The target is 2-amino-4-hydroxy-6-hydroxymethyldihydropteridine pyrophosphokinase from Nevskiales.

Target sequence: MPLAYIGLGANLGQPAEQVLQAIAGLAACGQVLAQSPLYRTAPLGEPGQPDYCNAACLIDTALSPQQLMQGLLDLERAAGRVRDGRRWAARRLDLDLLHYQGISLDTPELQLPHPQIGRRNFVLVPLADVAPDLEIPGVGRVGDAARAIGRDGLRTW

Starting nanobody (VHH), numbered sequentially along the chain: QVQLVESGGGLVQPGGSLRLSCAASGSILKLREMGWYRQAPGEQRESVASMNDIGDTNYADSVKGRFTISRDNAKNTVALQMNSLKPEDTAVYYCHAVSSELGEATHYWGQGTQVTVSS

Nothing here has been measured: all structures and outcomes are computed predictions.

What is the predicted verdict on K30N, in the binder's CDR1?

Result: Unfavourable, with weaker predicted binding. The substitution trades a long, positively charged side chain for a short, neutral amide. Neither the starting design nor this candidate can be placed reliably on the target, so contacts cannot explain the loss. The starting design remains the current lead.

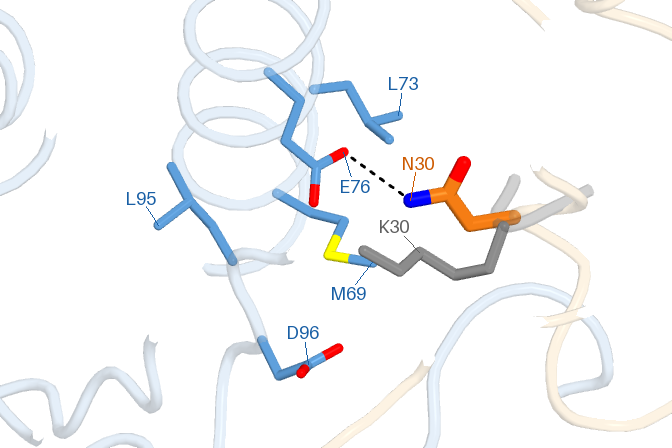
K30N, with the old side chain in gray, the new one in orange, and target residues including Glu76, Leu95 and Asp96 in blue. These views use one predicted model apiece and draw its polar contacts as dashes; some don't hold up in repeat predictions, and the text doesn't count them.

Is G26S, also in CDR1, predicted to improve binding to the target?

Result: No, it is roughly neutral. Serine adds a small hydroxyl-bearing side chain and restricts the backbone more than glycine does, but the binder's placement stays uncertain. Gly26 is kept.

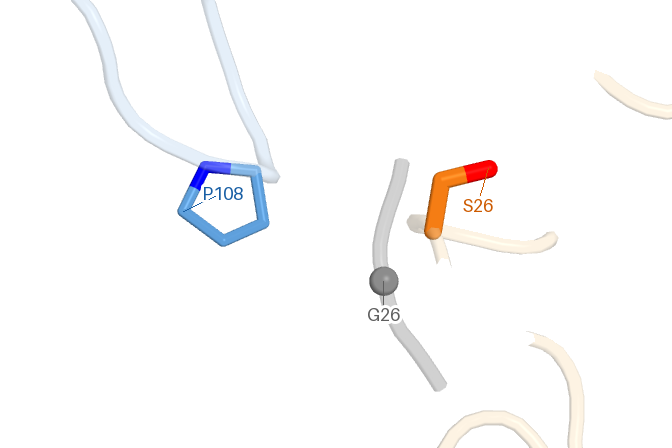
G26S, shown with target Pro108.

Is the G103N candidate, altered in CDR3, expected to bind more tightly than the current lead?

Result: Yes, far more tightly in the prediction. The binder now has a defined position on the target. Its Asn103 packs against target Tyr52 and Phe122, makes a backbone hydrogen bond to Tyr52, and hydrogen-bonds to target Asn54. A compact amide plausibly anchors the loop where glycine has no side chain to offer. This candidate becomes the current lead.

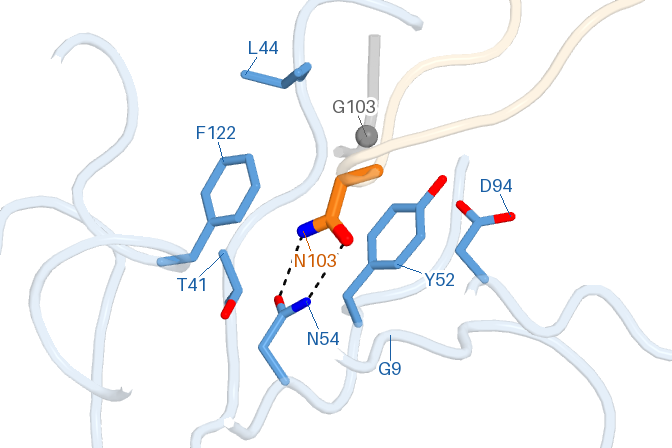
G103N among target residues including Tyr52, Asn54 and Phe122.

Would L102I, in CDR3, be predicted to mature affinity?

Result: No, it erodes predicted affinity. Binder Leu102 lies against target Asp96, His114, Gln116, Arg120 and Val123, with backbone hydrogen bonds to Asp96 and Arg120. Isoleucine keeps the Asp96 contacts but otherwise meets target Gly7, Leu8 and Phe122. The binder shifts: its Arg32 and Asp53 lose their salt bridges to target Glu76 and Arg77, and its Ile54 leaves target Arg81. Branching next to the backbone may fit this site poorly. Leu102 stays.

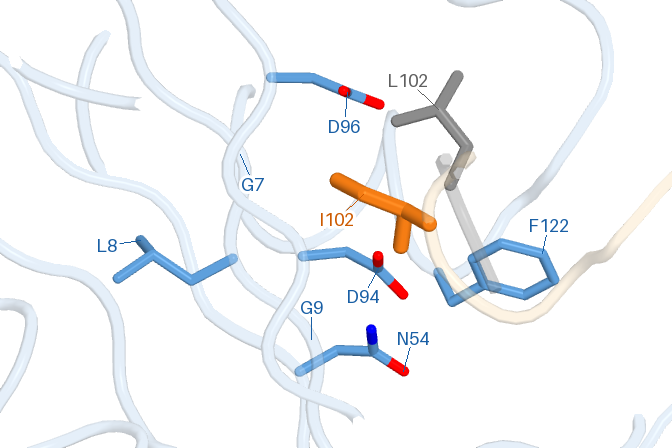
L102I with target Gly7, Leu8, Asp96 and Phe122.

Does E101K, in CDR3, retain, exceed or fall short of the current lead's predicted binding?

Result: It falls far short in the prediction. Binder Glu101 hydrogen-bonds to target His114 but sits near the like charge of target Asp96, so a charge reversal looks attractive. Yet with lysine the binder has no dependable placement. The His114 bond, or a shorter acidic side chain, may matter more than relief from that repulsion. Glu101 stays.

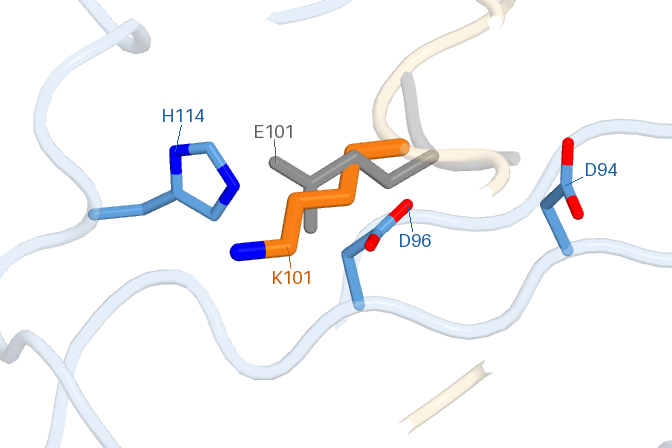
E101K with target Asp94, Asp96 and His114.

Is N103I predicted to undermine what the current lead already does well?

Result: Yes, it severely undermines modelled binding. Isoleucine is close to asparagine in size, but its side chain cannot hydrogen-bond to target Asn54, and the complex is no longer well defined. Hydrophobic bulk alone seems insufficient beside target Tyr52 and Phe122. The substitution is dropped.

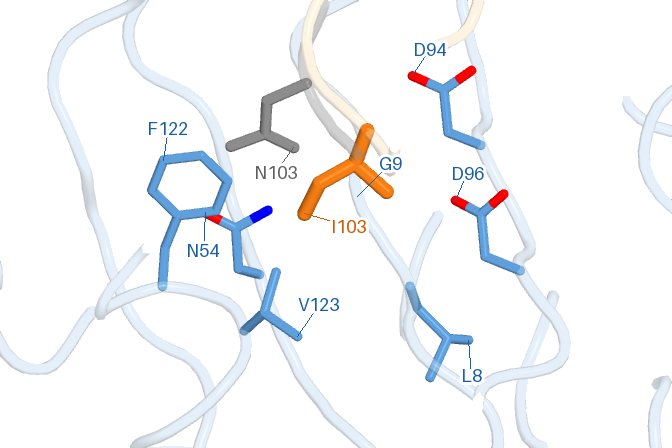
N103I with target residues including Asn54, Asp96 and Phe122.

What verdict does the prediction give on I54V, in CDR2?

Result: Neutral, with predicted binding about unchanged. Binder Ile54 rests against target Arg77 and Arg81, and the smaller valine keeps both while also touching Gly80. Elsewhere, binder Asp56 gains a salt bridge to target Arg83, and binder Leu102 loses its packing against target Arg120. Either branched side chain appears adequate, and the current lead keeps Ile54.

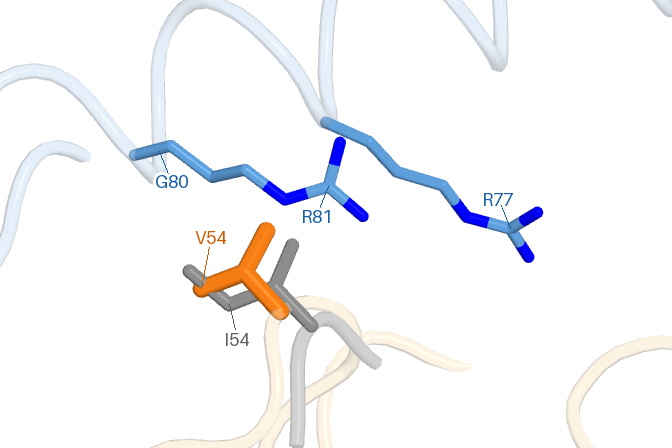
I54V beside target Arg77, Gly80 and Arg81.

Does N103R improve modelled binding to the target?

Result: No, it makes modelled binding worse. Arginine still contacts target Tyr52 and Phe122 and hydrogen-bonds to Asn54, adding bonds to target Thr41 and the Ala42 backbone. However, the backbone bond to Tyr52 disappears. Binder Ser27 gains a bond to the backbone of target Pro108, but binder Leu29, Asp53 and Ser100 lose their respective interactions with target Glu109, Arg77 and Asp94. The long side chain may win local bonds at the expense of the wider fit. Asn103 stays.

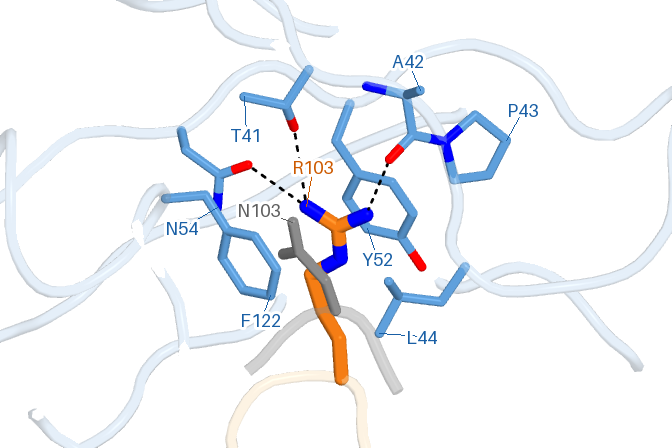
N103R with target Thr41, Ala42, Tyr52, Asn54 and Phe122.

Is the L102Q candidate predicted to bind more tightly than the current lead?

Result: No, it is expected to bind less tightly. Glutamine hydrogen-bonds to target Asp96 and still touches Val123, but gives up leucine's packing against His114, Gln116 and Arg120. Binder Asn103 also loses its backbone bond to target Tyr52, and CDR2 loses contacts with target Arg77 and Arg81. A polar tip seems a poor replacement for a nonpolar one here, and Leu102 is kept.

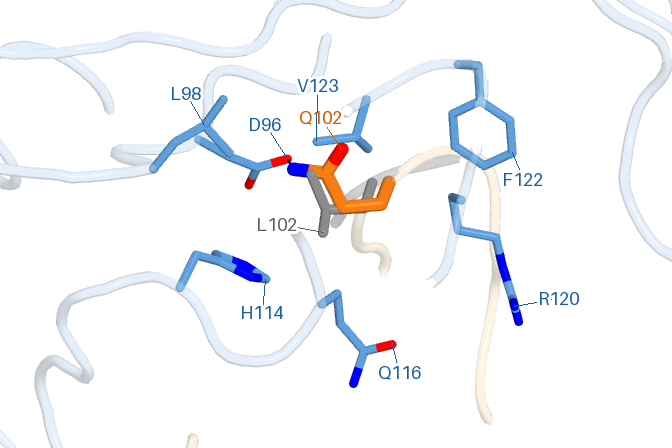
L102Q with target Asp96, His114, Gln116, Arg120 and Val123.

Would I54M count as an affinity-maturing substitution in the prediction?

Result: No, computed affinity declines. Methionine touches target Arg77 and Gly80 but not Arg81, which both isoleucine and valine reach. Also lost are binder Asp53's salt bridge to target Arg77, binder Lys30's packing against target Met69, and binder Leu102's backbone bond to target Arg120. A compact, branched side chain may seat CDR2 better than a long, flexible one. Ile54 stays.

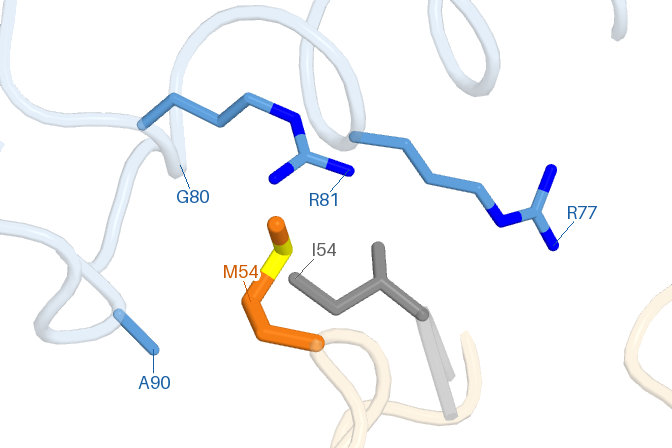
I54M with target Arg77, Gly80, Arg81 and Ala90.

With S100H in CDR3, does predicted binding match, exceed or fall short of the current lead's?

Result: It is predicted to exceed it. Binder Ser100 offers only a hydrogen bond to target Asp94. Histidine hydrogen-bonds to target Tyr52, Arg92 and Asp94 and packs against each. Its ring probably fills space that serine leaves open while remaining polar enough for these neighbours. S100H joins G103N in the current lead.

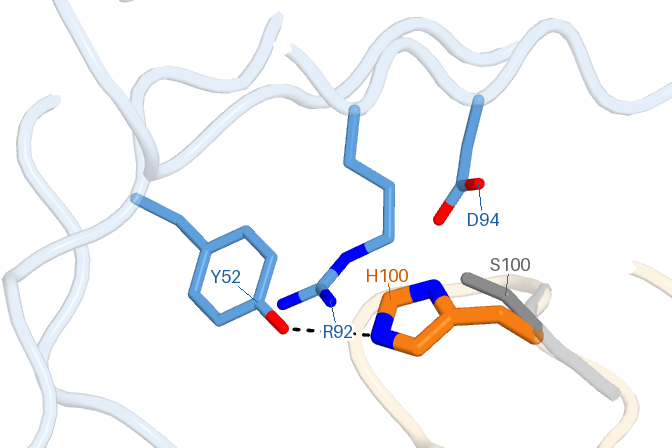
S100H with target Tyr52, Arg92 and Asp94.

Does L102M undermine the current lead's modelled hold on the target?

Result: No, predicted binding keeps pace. Methionine preserves leucine's packing against target Asp96, His114, Gln116 and Val123 and the backbone bond to Asp96, though not the one to Arg120. Binder Asn52 and Asp56 gain contact with target Trp88, and Asp56 pairs with target Arg83. A flexible, nonpolar side chain of similar size seems acceptable, but without a clear gain Leu102 stays.

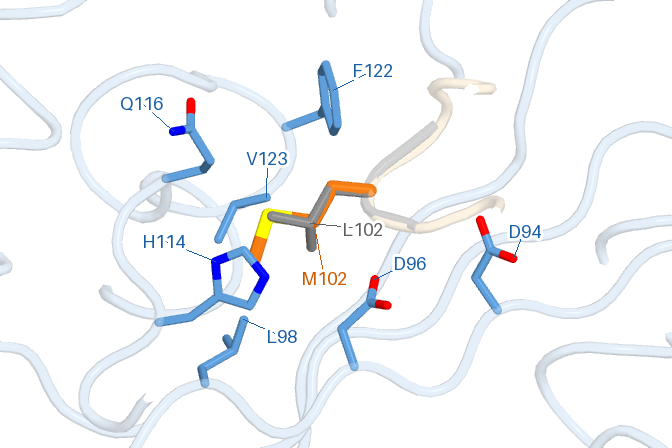
L102M among target Asp96, His114, Gln116 and Val123.

What is the computed verdict on E101D?

Result: Neutral, with essentially the same predicted binding. Aspartate keeps the hydrogen bond to target His114, adds packing against it, and remains near target Asp96. Binder Asn52, Asp56 and Asn58 gain contact with target Trp88, while binder His100 loses its contacts with target Tyr52 and its bond to Asp94. These changes may offset each other. Either acid is tolerated where lysine is not, and Glu101 is kept.

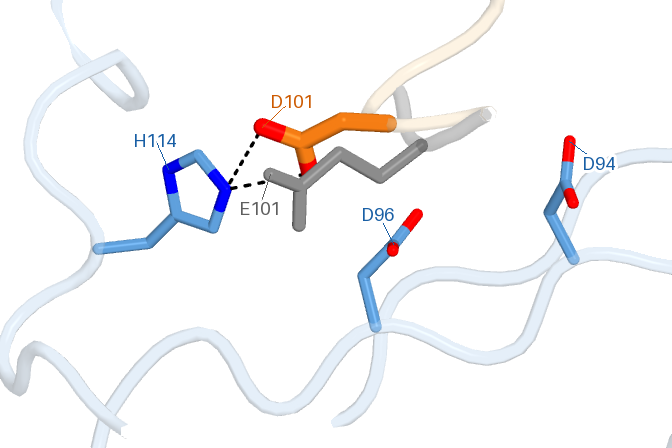
E101D beside target Asp94, Asp96 and His114.

With His100 now in place, does N103G improve predicted binding?

Result: No, it makes predicted binding much worse. Restoring glycine removes the side chain that meets target Tyr52, Asn54 and Phe122, and the binder's position becomes uncertain again. Binder His100 apparently cannot stand in for that anchor, so Asn103 remains.

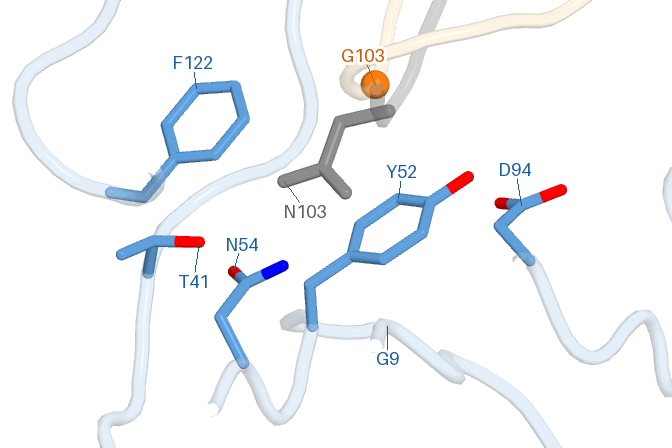
N103G with target residues including Tyr52, Asn54 and Phe122.

Is the L29Y candidate, altered in CDR1, expected to bind more tightly than the current lead?

Result: Yes, more tightly as modelled. Binder Leu29 touches target Met69, Leu73 and Glu109, whereas tyrosine touches only Met69 and Glu109. The contacts do not explain the gain, although the broad aromatic ring may cover this patch better. L29Y is carried forward with S100H and G103N.

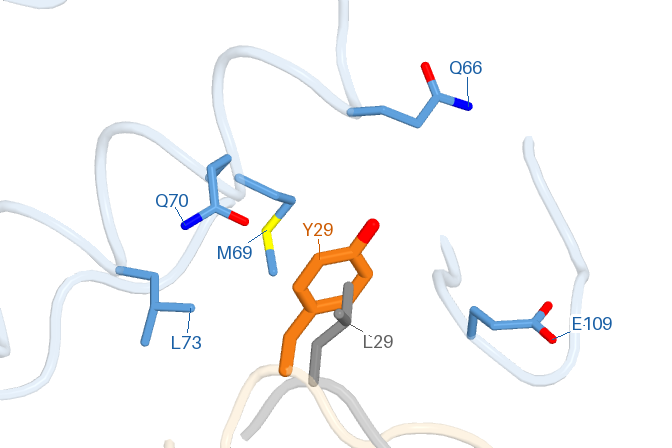
L29Y with target Met69, Leu73 and Glu109.

Would L102K be expected to mature affinity?

Result: No, it sharply erodes predicted affinity. Leucine's packing against target Asp96, His114, Gln116 and Val123 gives way to a complex with no reliable arrangement. Although Asp96 might seem a natural partner for lysine, placing a charge in this packed site probably costs more than pairing could repay. Leu102 stays.

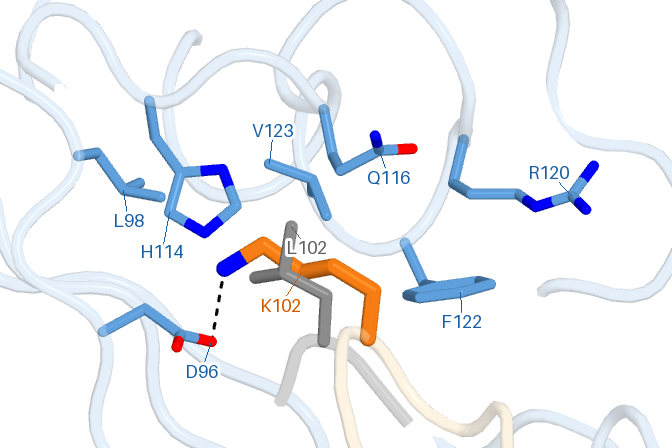
L102K with target Asp96, His114, Gln116 and Val123.

Is the H100G candidate predicted to retain, exceed or fall short of the current lead's binding?

Result: Its predicted binding falls far short. Histidine engages target Tyr52, Arg92 and Asp94, while glycine only grazes Asp94. The binder moves, losing backbone bonds from its Ser27 and Leu102 to target Pro108 and Arg120, along with its Ile54 contact to target Gly80. Binder Lys30 newly meets target Leu73, which does not compensate. Both the missing ring and a looser backbone may contribute. His100 is kept.

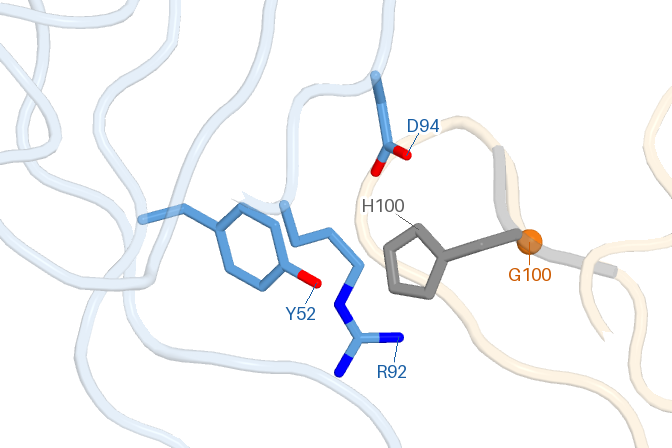
H100G with target Tyr52, Arg92 and Asp94.

Is L102F expected to undermine what the current lead does well against the target?

Result: Yes, it undermines predicted binding. Phenylalanine keeps leucine's packing partners and adds target Leu98, while binder His100 gains contact with target Arg91. The backbone bond to target Arg120 is lost, but methionine loses it too without penalty, so that alone is an unlikely cause. The rigid ring may simply be too bulky. Leu102 stays.

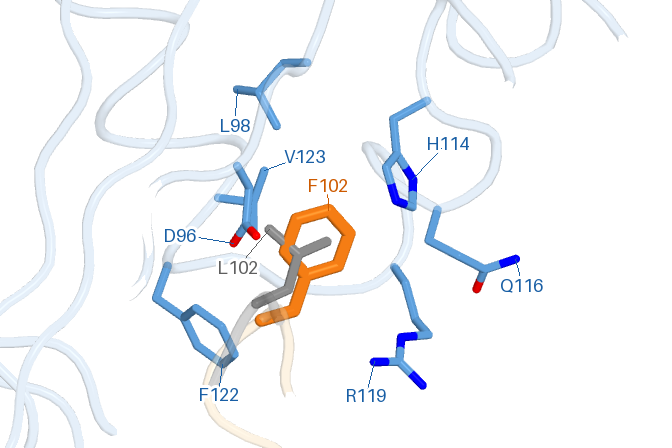
L102F with target Asp96, Leu98, His114, Gln116 and Val123.

The best design overall carries L29Y, S100H and G103N. It is predicted to bind far better than the starting design, with moderate confidence in the modelled interface.

Final sequence: QVQLVESGGGLVQPGGSLRLSCAASGSIYKLREMGWYRQAPGEQRESVASMNDIGDTNYADSVKGRFTISRDNAKNTVALQMNSLKPEDTAVYYCHAVSHELNEATHYWGQGTQVTVSS

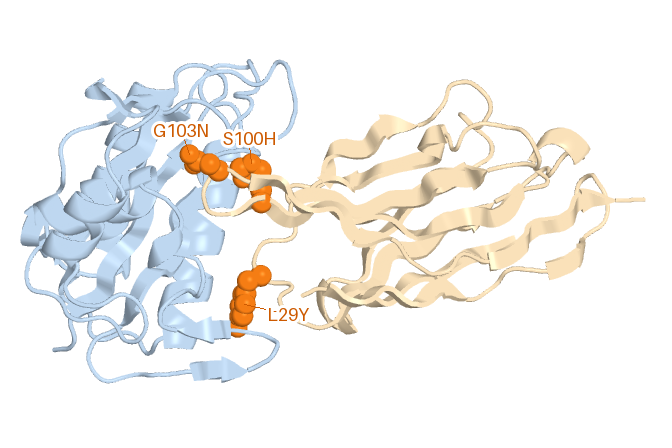
The whole final complex, with the target in pale blue, the binder in pale orange, and the L29Y, S100H and G103N side chains as orange spheres.

The predictions favour a binder anchored through CDR3. Position 100 does best with histidine, whose polar ring meets target Tyr52, Arg92 and Asp94. Position 101 suits an acid that hydrogen-bonds to target His114, despite nearby Asp96. Position 102 prefers a medium-sized nonpolar side chain, leucine or methionine, against target His114, Gln116 and Val123. Position 103 favours asparagine, a short amide that bonds to target Asn54 beside Tyr52 and Phe122.

Outside CDR3, the predictions favour tyrosine at binder position 29 against target Met69 and Glu109, and isoleucine or valine at binder position 54 against target Arg77 and Arg81. Binder Lys30 is preferred to asparagine and, in the final model, forms salt bridges with target Glu76 and Asp96. That model also pairs binder Arg32 with target Glu76 and Asp94, and binder Glu104 with target Arg120, though no substitution tests those positions.

The choices most strongly disfavoured are glycine at binder position 100 or 103, lysine at 101 or 102, and isoleucine at 103. Smaller predicted losses follow isoleucine, glutamine or phenylalanine at 102, arginine at 103, and methionine at 54. On this target, a side chain's shape and its fit with the rest of the interface appear to be better guides than extra contacts or a single neighbouring charge.